Target, a STAS domain-containing protein from Rheinheimera: MSVQITPKADFLVVEFGHDLTIFTVRDCYEALKKLTSMTMEKVILDLSAVNDFDSSGVQLVLWVMQHHKDKNFTLTHSENPAVSRVFQLYSLDFTSDAAAI

Starting binder, an antibody Fv, heavy chain (HC) then light chain (LC): VH: QVQLVQSGAEVKKPGASVKVSCKASGYTRTDYYISWVRQAPGQGLEWMGVIRRSSSPYYAQKLQGRVTMTTDTSTSTAYMELRSLRSDDTAVYYCARFEEHYLDVWGQGTTVTVSS VL: DIQMTQSPSSLSASVGDRVTITCRASEDKFFLVSWYQQKPGKAPKLLIYASDNIRTGVPSRFSGSGSGTDFTLTISSLQPEDFATYYCQQIFSPITFGQGTKLEIK

Residues marked HC or LC belong to the binder, numbered sequentially along each chain; all others belong to the target. The site combines a helical face, including V25, R26, Y29, S55, S56, Q59, L60 and Y90, with loops that carry I22, F23, D52 and D54. It is largely greasy, with polar and charged residues around it. In the starting model, HC covers the loops and part of the helices, while LC lies mostly on the helices. Every structure and every outcome below comes from computation, and no experiment has tested any of them.

### Trial 1: HC S56P and HC E100F

For binding to the target, is the HC S56P, E100F variant an upgrade or a downgrade? A downgrade, by prediction, so the starting design stays the current lead. HC S56, in CDR-H2, makes only slight contact with F23. HC E100, in CDR-H3, does more: its backbone hydrogen-bonds to S55, its side chain forms a salt bridge with R85, and it packs against L89. With both replacements in place, the model gives no placement reliable enough to show new contacts. One inference is that the bulky ring of HC F100 fits poorly here, but the rigid HC P56 arrives with it, and the two effects cannot be separated.

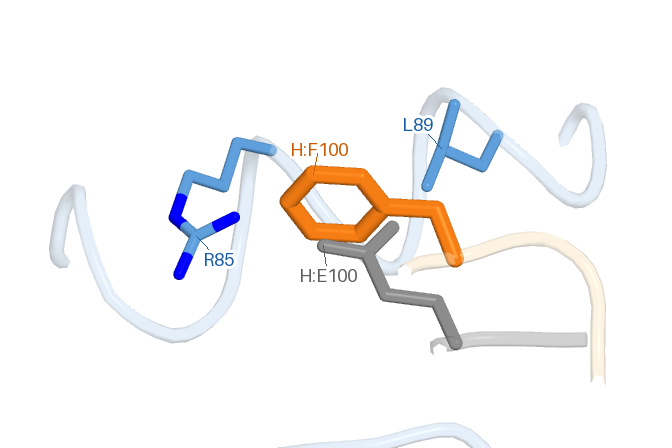
HC E100F in close-up, with the old side chain gray, the new one orange, and target residues R85 and L89 blue. Each close-up shows one of several predicted models, with close polar atoms joined by dashes; the text counts only contacts that most of the models share.

### Trial 2: HC Y33F, LC F31V and LC L32G

Which direction does the affinity for the target move with HC Y33F, LC F31V and LC L32G? Downward, and by a large predicted margin; the current lead is unchanged. HC Y33, in CDR-H1, packs against I22 and F23 and hydrogen-bonds to D54. In CDR-L1, LC L32 packs against Q59, which LC F31 only grazes. Again the new model is too uncertain for its contacts to be read. Phenylalanine lacks tyrosine's hydroxyl, so HC F33 cannot replace the hydrogen bond to D54, and that plausibly contributes. Three replacements share the result, though.

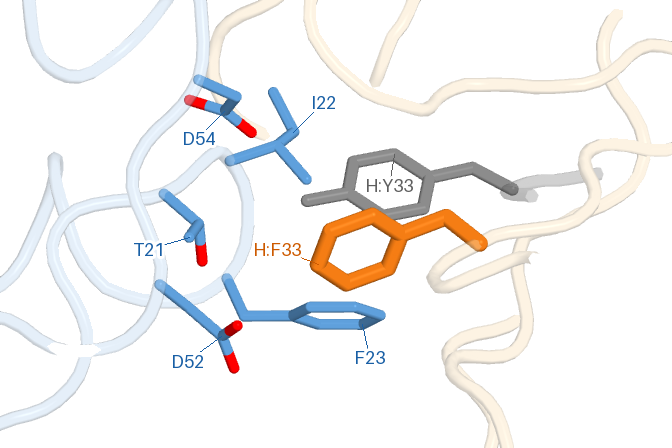
HC Y33F in close-up, with target residues T21, I22, F23, D52 and D54.

### Trial 3: HC E100Q and LC D28S

Is this binder improved by HC E100Q and LC D28S? It appears not; predicted binding stays about the same, and so does the current lead. HC Q100 keeps the backbone hydrogen bond to S55 and the packing against L89, but the salt bridge with R85 is gone. LC D28, in CDR-L1, touches H67 only lightly, and LC S28 does likewise. The inference is that the charge on HC E100 adds little to binding, unless LC D28S happens to mask its loss.

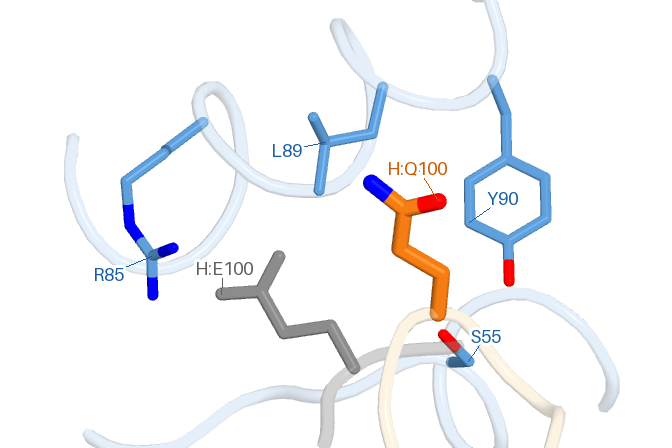
HC E100Q in close-up, with target residues S55, R85, L89 and Y90.

### Trial 4: HC P57T

Please excuse the basic question, but what does HC P57T do to affinity for the target? Raises it, according to the prediction, and the variant becomes the current lead. The replaced residue, in CDR-H2, has only a slight contact with F23 both before and after. The change shows up in its neighbors: HC R52 gains a salt bridge with D19, and HC S56 now packs against F23. Threonine is less rigid than proline, so the loop may settle more favorably against the target, though this is an inference.

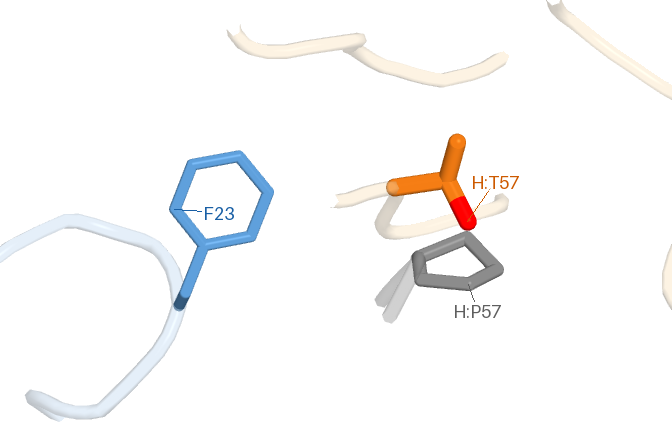
HC P57T in close-up, with target residue F23.

### Trial 5: LC F31I, LC S93L and LC P94S

What happens to affinity for the target when LC F31I, S93L and P94S are introduced into the binder? Affinity rises in the prediction, and this variant is the new current lead. The clearest change is in CDR-L3, where LC S93 packs against R26 alone and LC L93 packs against V25, R26 and Y29. The backbone hydrogen bond from this position to R26 survives. LC I31 still grazes Q59, LC S94 still grazes R26, and nearby LC F92 gains packing against W63. Leucine's larger, greasy side chain probably suits this patch better than serine's, but the three replacements share the credit.

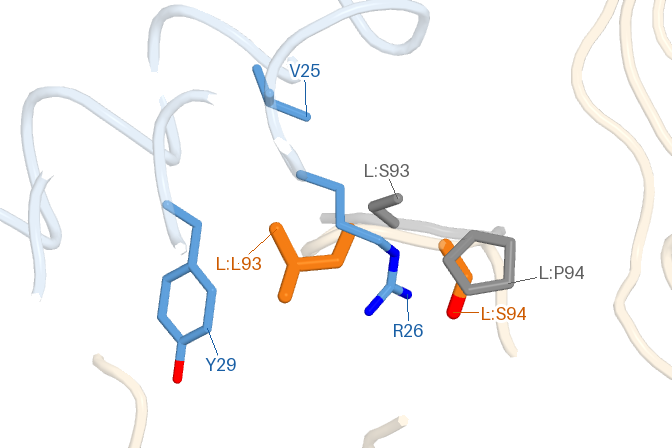
LC S93L and LC P94S in close-up, with target residues V25, R26 and Y29.

### Trial 6: HC Y58N and HC F98Y

For binding to the target, is the HC Y58N, F98Y variant an upgrade or a downgrade? An upgrade, by prediction, and it takes over as the current lead. HC Y58, in CDR-H2, packs against I22 and F23 and hydrogen-bonds to R26. HC N58 gives up those contacts, and its side chain hydrogen-bonds to the backbone of I22 instead. In CDR-H3, HC F98 packs against D54 and S55, while HC Y98 hydrogen-bonds to S55. Both positions thus exchange packing for a polar contact, which may suit these spots, but the pair does not show which replacement matters more.

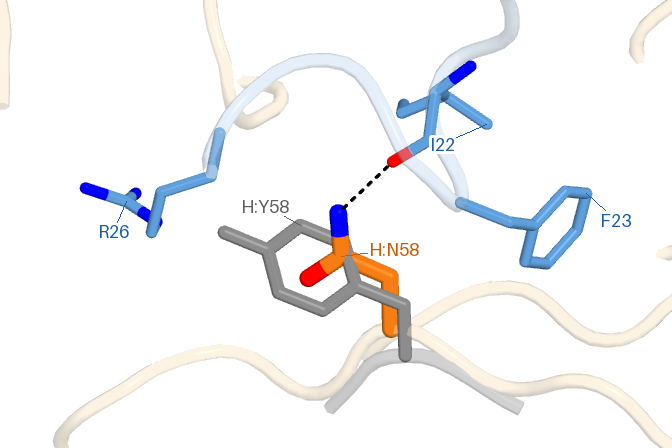
HC Y58N in close-up, with target residues I22, F23 and R26.

### Trial 7: LC K29L

Which direction does the affinity for the target move with LC K29L? Upward, the prediction says, and the variant becomes the current lead. In CDR-L1, LC K29 hydrogen-bonds to the target's Y29 and packs against W63. LC L29 has neither contact, but its backbone hydrogen-bonds to Q59, taking over from the backbone of LC L32. Elsewhere, HC R29 no longer sits close to R85, which carries the same positive charge. Relief of that repulsion may help, though the contacts explain the gain only in part.

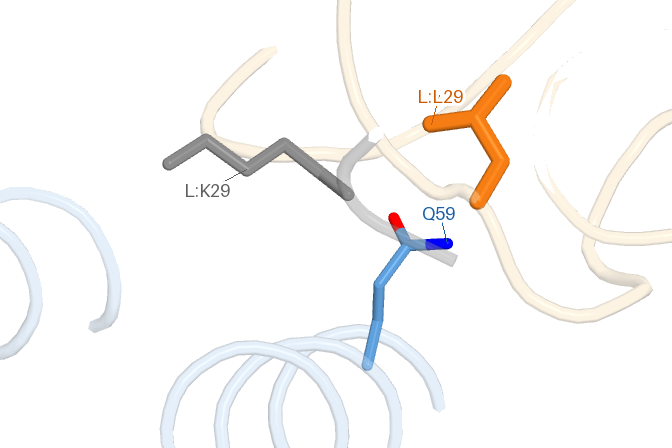
LC K29L in close-up, the old binder laid onto the new pose, with target residue Q59.

### Trial 8: HC R53S and HC S55G

Is this binder improved by HC R53S and HC S55G? It appears not; predicted binding is about the same, and the current lead stays. Both positions are in CDR-H2, and neither has a steady contact with the target before or after. That absence probably explains why so little happens. The salt bridge between HC R52 and D19 does disappear from the model, yet the prediction registers no clear cost.

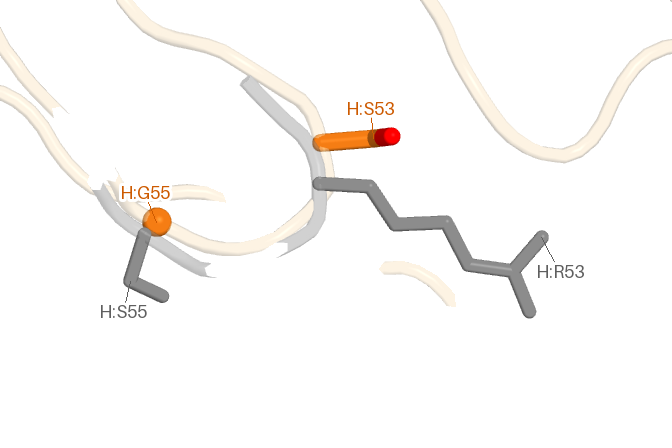
HC R53S and HC S55G in close-up, with no target residue close enough to be drawn.

### Trial 9: LC F30Y

Please excuse the basic question, but what does LC F30Y do to affinity for the target? Reduces it, by prediction, so the current lead is kept. LC F30, in CDR-L1, packs against L62, Y90 and L92. LC Y30 holds on to L62 but exchanges the other two for Q66. Around it, LC I91 loses its packing against S55, HC R29 comes back near R85, and HC Y98 gains a hydrogen bond to S55 that does not rescue the variant. The likely reason is that tyrosine's added hydroxyl is less at home than a plain ring in this greasy spot.

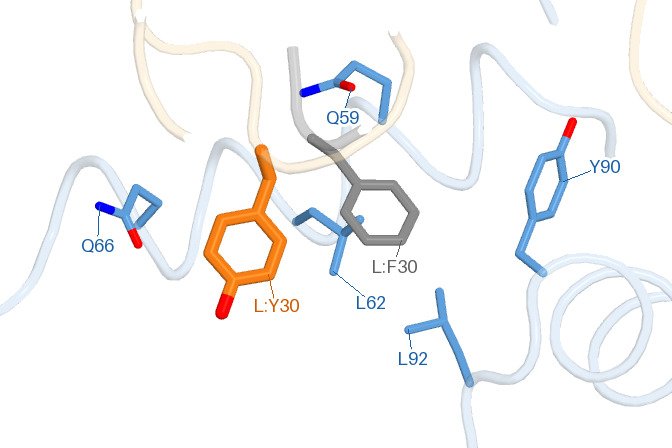
LC F30Y in close-up, with target residues Q59, L62, Q66, Y90 and L92.

### Trial 10: HC Y33N

What happens to affinity for the target when HC Y33N is introduced into the binder? Affinity falls in the prediction, and the current lead stands. HC Y33 packs against I22 and F23 and hydrogen-bonds to D54; HC N33 keeps only the packing against F23. Asparagine is smaller and has no aromatic ring, so it probably cannot cover the loop and reach D54 at once. This time the replacement stands alone, so the loss belongs to position 33.

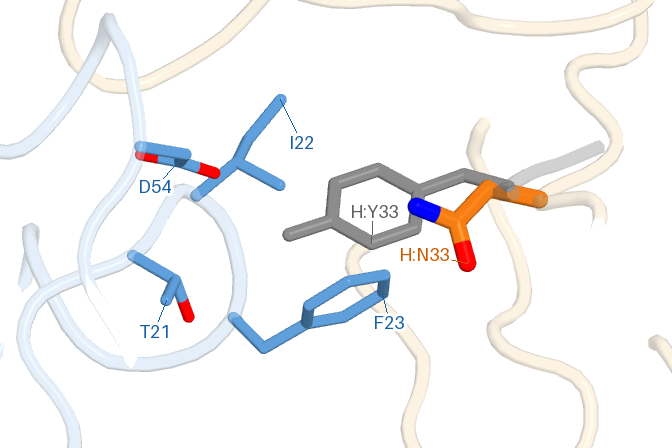
HC Y33N in close-up, with target residues T21, I22, F23 and D54.

### Trial 11: HC R52I and LC I91E

For binding to the target, is the HC R52I, LC I91E variant an upgrade or a downgrade? A downgrade, and a large one by prediction; the current lead remains. In CDR-H2, HC I52 still packs against F23 but loses the salt bridge with D19. In CDR-L3, LC I91 packs against S55, whereas LC E91 hydrogen-bonds to S55 and, through its backbone, to S56. Other contacts appear too: HC Y33 packs against D54, LC L29 packs against W63, and the backbone of LC L32 hydrogen-bonds to Q59. More contacts therefore do not mean better predicted binding. A negative charge in place of a greasy side chain at LC 91 is a plausible cost, but HC R52I may share the blame.

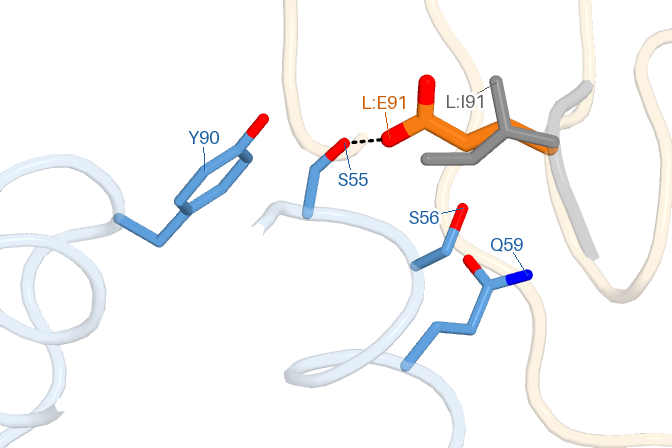
LC I91E in close-up, with target residues S55, S56, Q59 and Y90.

### Trial 12: LC L29I

Which direction does the affinity for the target move with LC L29I? Nowhere much; the prediction stays about the same, and the current lead is retained. The backbone hydrogen bond to Q59 is present with either residue. Leucine and isoleucine are both uncharged, greasy and equal in size, which probably makes them interchangeable here.

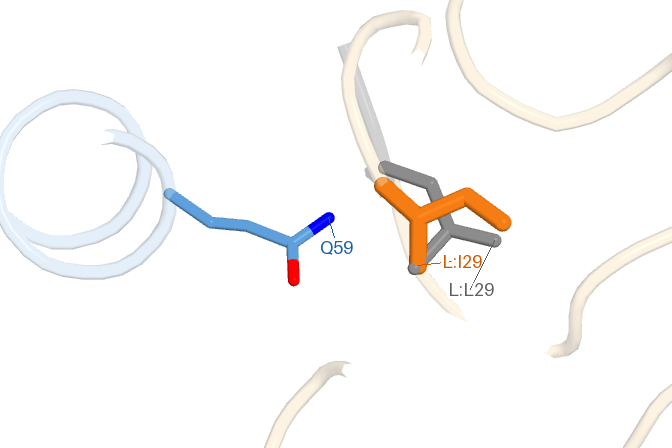
LC L29I in close-up, with target residue Q59.

### Trial 13: HC Y33M and LC I91V

Is this binder improved by HC Y33M and LC I91V? It appears not; predicted binding worsens, and the current lead holds. HC M33 packs against F23 but loses both the packing against I22 and the hydrogen bond to D54. LC V91 packs against I22, where LC I91 packs against S55. Methionine has bulk but no hydroxyl or ring, so the loss of tyrosine is a likely cause, in line with trial 10. The part played by LC I91V stays unresolved.

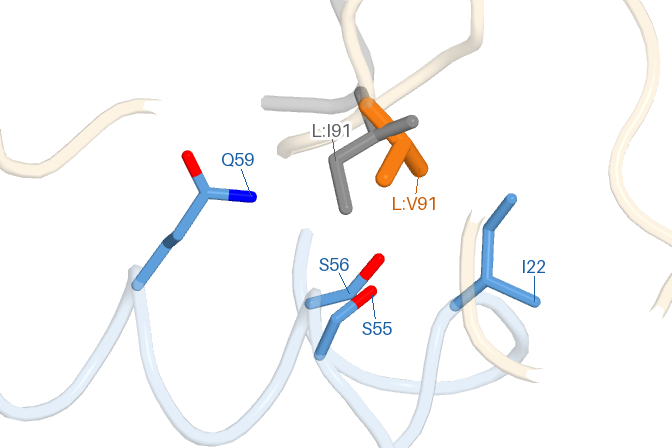
LC I91V in close-up, with target residues I22, S55, S56 and Q59.

### Trial 14: HC E100P, LC L32G and LC I91M

Please excuse the basic question, but what do HC E100P, LC L32G and LC I91M do to affinity for the target? Together they leave it about where it was, by prediction, and the current lead does not change. In this lead HC E100 only grazes S55, L89 and Y90, and HC P100 has no steady contact. LC L32 packs against Q59 and Y90, while LC G32 touches nothing steadily. LC M91 packs against I22 rather than S55, and HC H101 loses its packing against Y90. In return, the backbone of LC F30 hydrogen-bonds to Q59, and LC I31 packs against S55 and V58. Those gains may offset the losses.

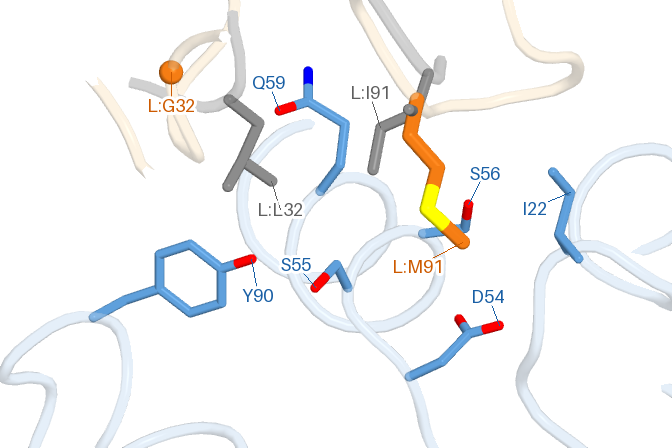
LC I91M and LC L32G in close-up, with target residues I22, D54, S55, S56, Q59 and Y90.

### Trial 15: LC L32G

What happens to affinity for the target when LC L32G is introduced into the binder alone? Affinity holds about steady in the prediction, and the current lead stays in place. LC L32 loses its packing against Q59 and Y90, and LC I91 loses its packing against S55. The same compensation appears as in trial 14: LC F30 bonds to Q59 through its backbone, and LC I31 packs against S55 and V58. The inference is that neighboring residues can cover for the missing leucine side chain.

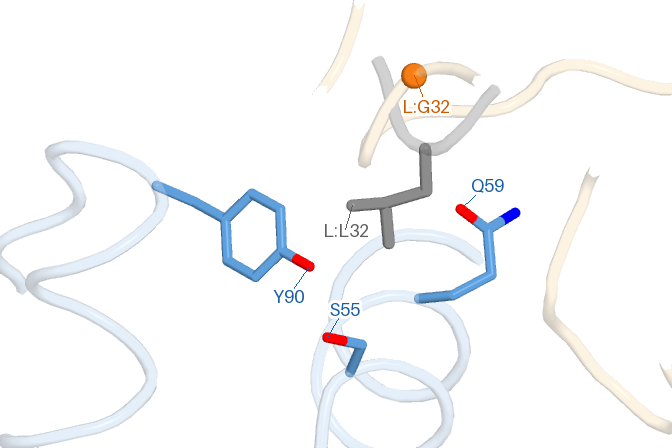
LC L32G in close-up, with target residues S55, Q59 and Y90.

### The overall best

The lead set in trial 7 is the overall best, and it is predicted to bind far better than the start. It carries HC P57T, Y58N and F98Y, with LC K29L, F31I, S93L and P94S.

Final binder, HC then LC: VH: QVQLVQSGAEVKKPGASVKVSCKASGYTRTDYYISWVRQAPGQGLEWMGVIRRSSSTNYAQKLQGRVTMTTDTSTSTAYMELRSLRSDDTAVYYCARYEEHYLDVWGQGTTVTVSS VL: DIQMTQSPSSLSASVGDRVTITCRASEDLFILVSWYQQKPGKAPKLLIYASDNIRTGVPSRFSGSGSGTDFTLTISSLQPEDFATYYCQQIFLSITFGQGTKLEIK

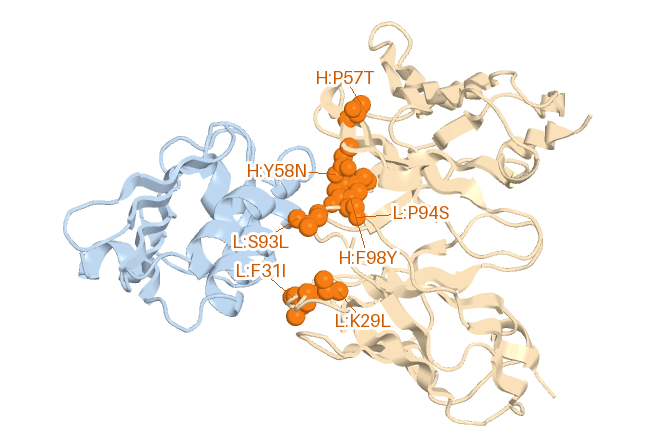
The whole final complex, target pale blue and binder pale orange, with the side chains that differ from the start as orange spheres.

### What this target wants from a binder

The predictions favor tyrosine at HC 33, where a ring packs against I22 and F23 and a hydroxyl can bond to D54. Asparagine alone is worse there, and phenylalanine and methionine each appear in variants that lose. At LC 30 they favor phenylalanine's plain ring against L62, Y90 and L92, and tyrosine is worse. At LC 29 an uncharged, greasy side chain is preferred to lysine, and leucine and isoleucine do equally well.

Other lessons are less certain because replacements came together. Leucine at LC 93 looks suited to V25, R26 and Y29, and asparagine at HC 58 to the backbone of I22. At LC 91 a greasy side chain seems the safer choice, and a negative charge is best avoided. Keeping arginine at HC 52 is prudent, though its salt bridge with D19 can vanish from the model without clear cost. Threonine is favored over proline at HC 57, apparently through its effect on the loop.

Some positions are forgiving. HC 100 tolerates the loss of its charge, although the variant with phenylalanine there does worse, and LC 32 tolerates even glycine in the final design. The broad advice is to match greasy side chains to the greasy helical patch, keep the tyrosine that reaches D54, and not judge a design by how many contacts it gains.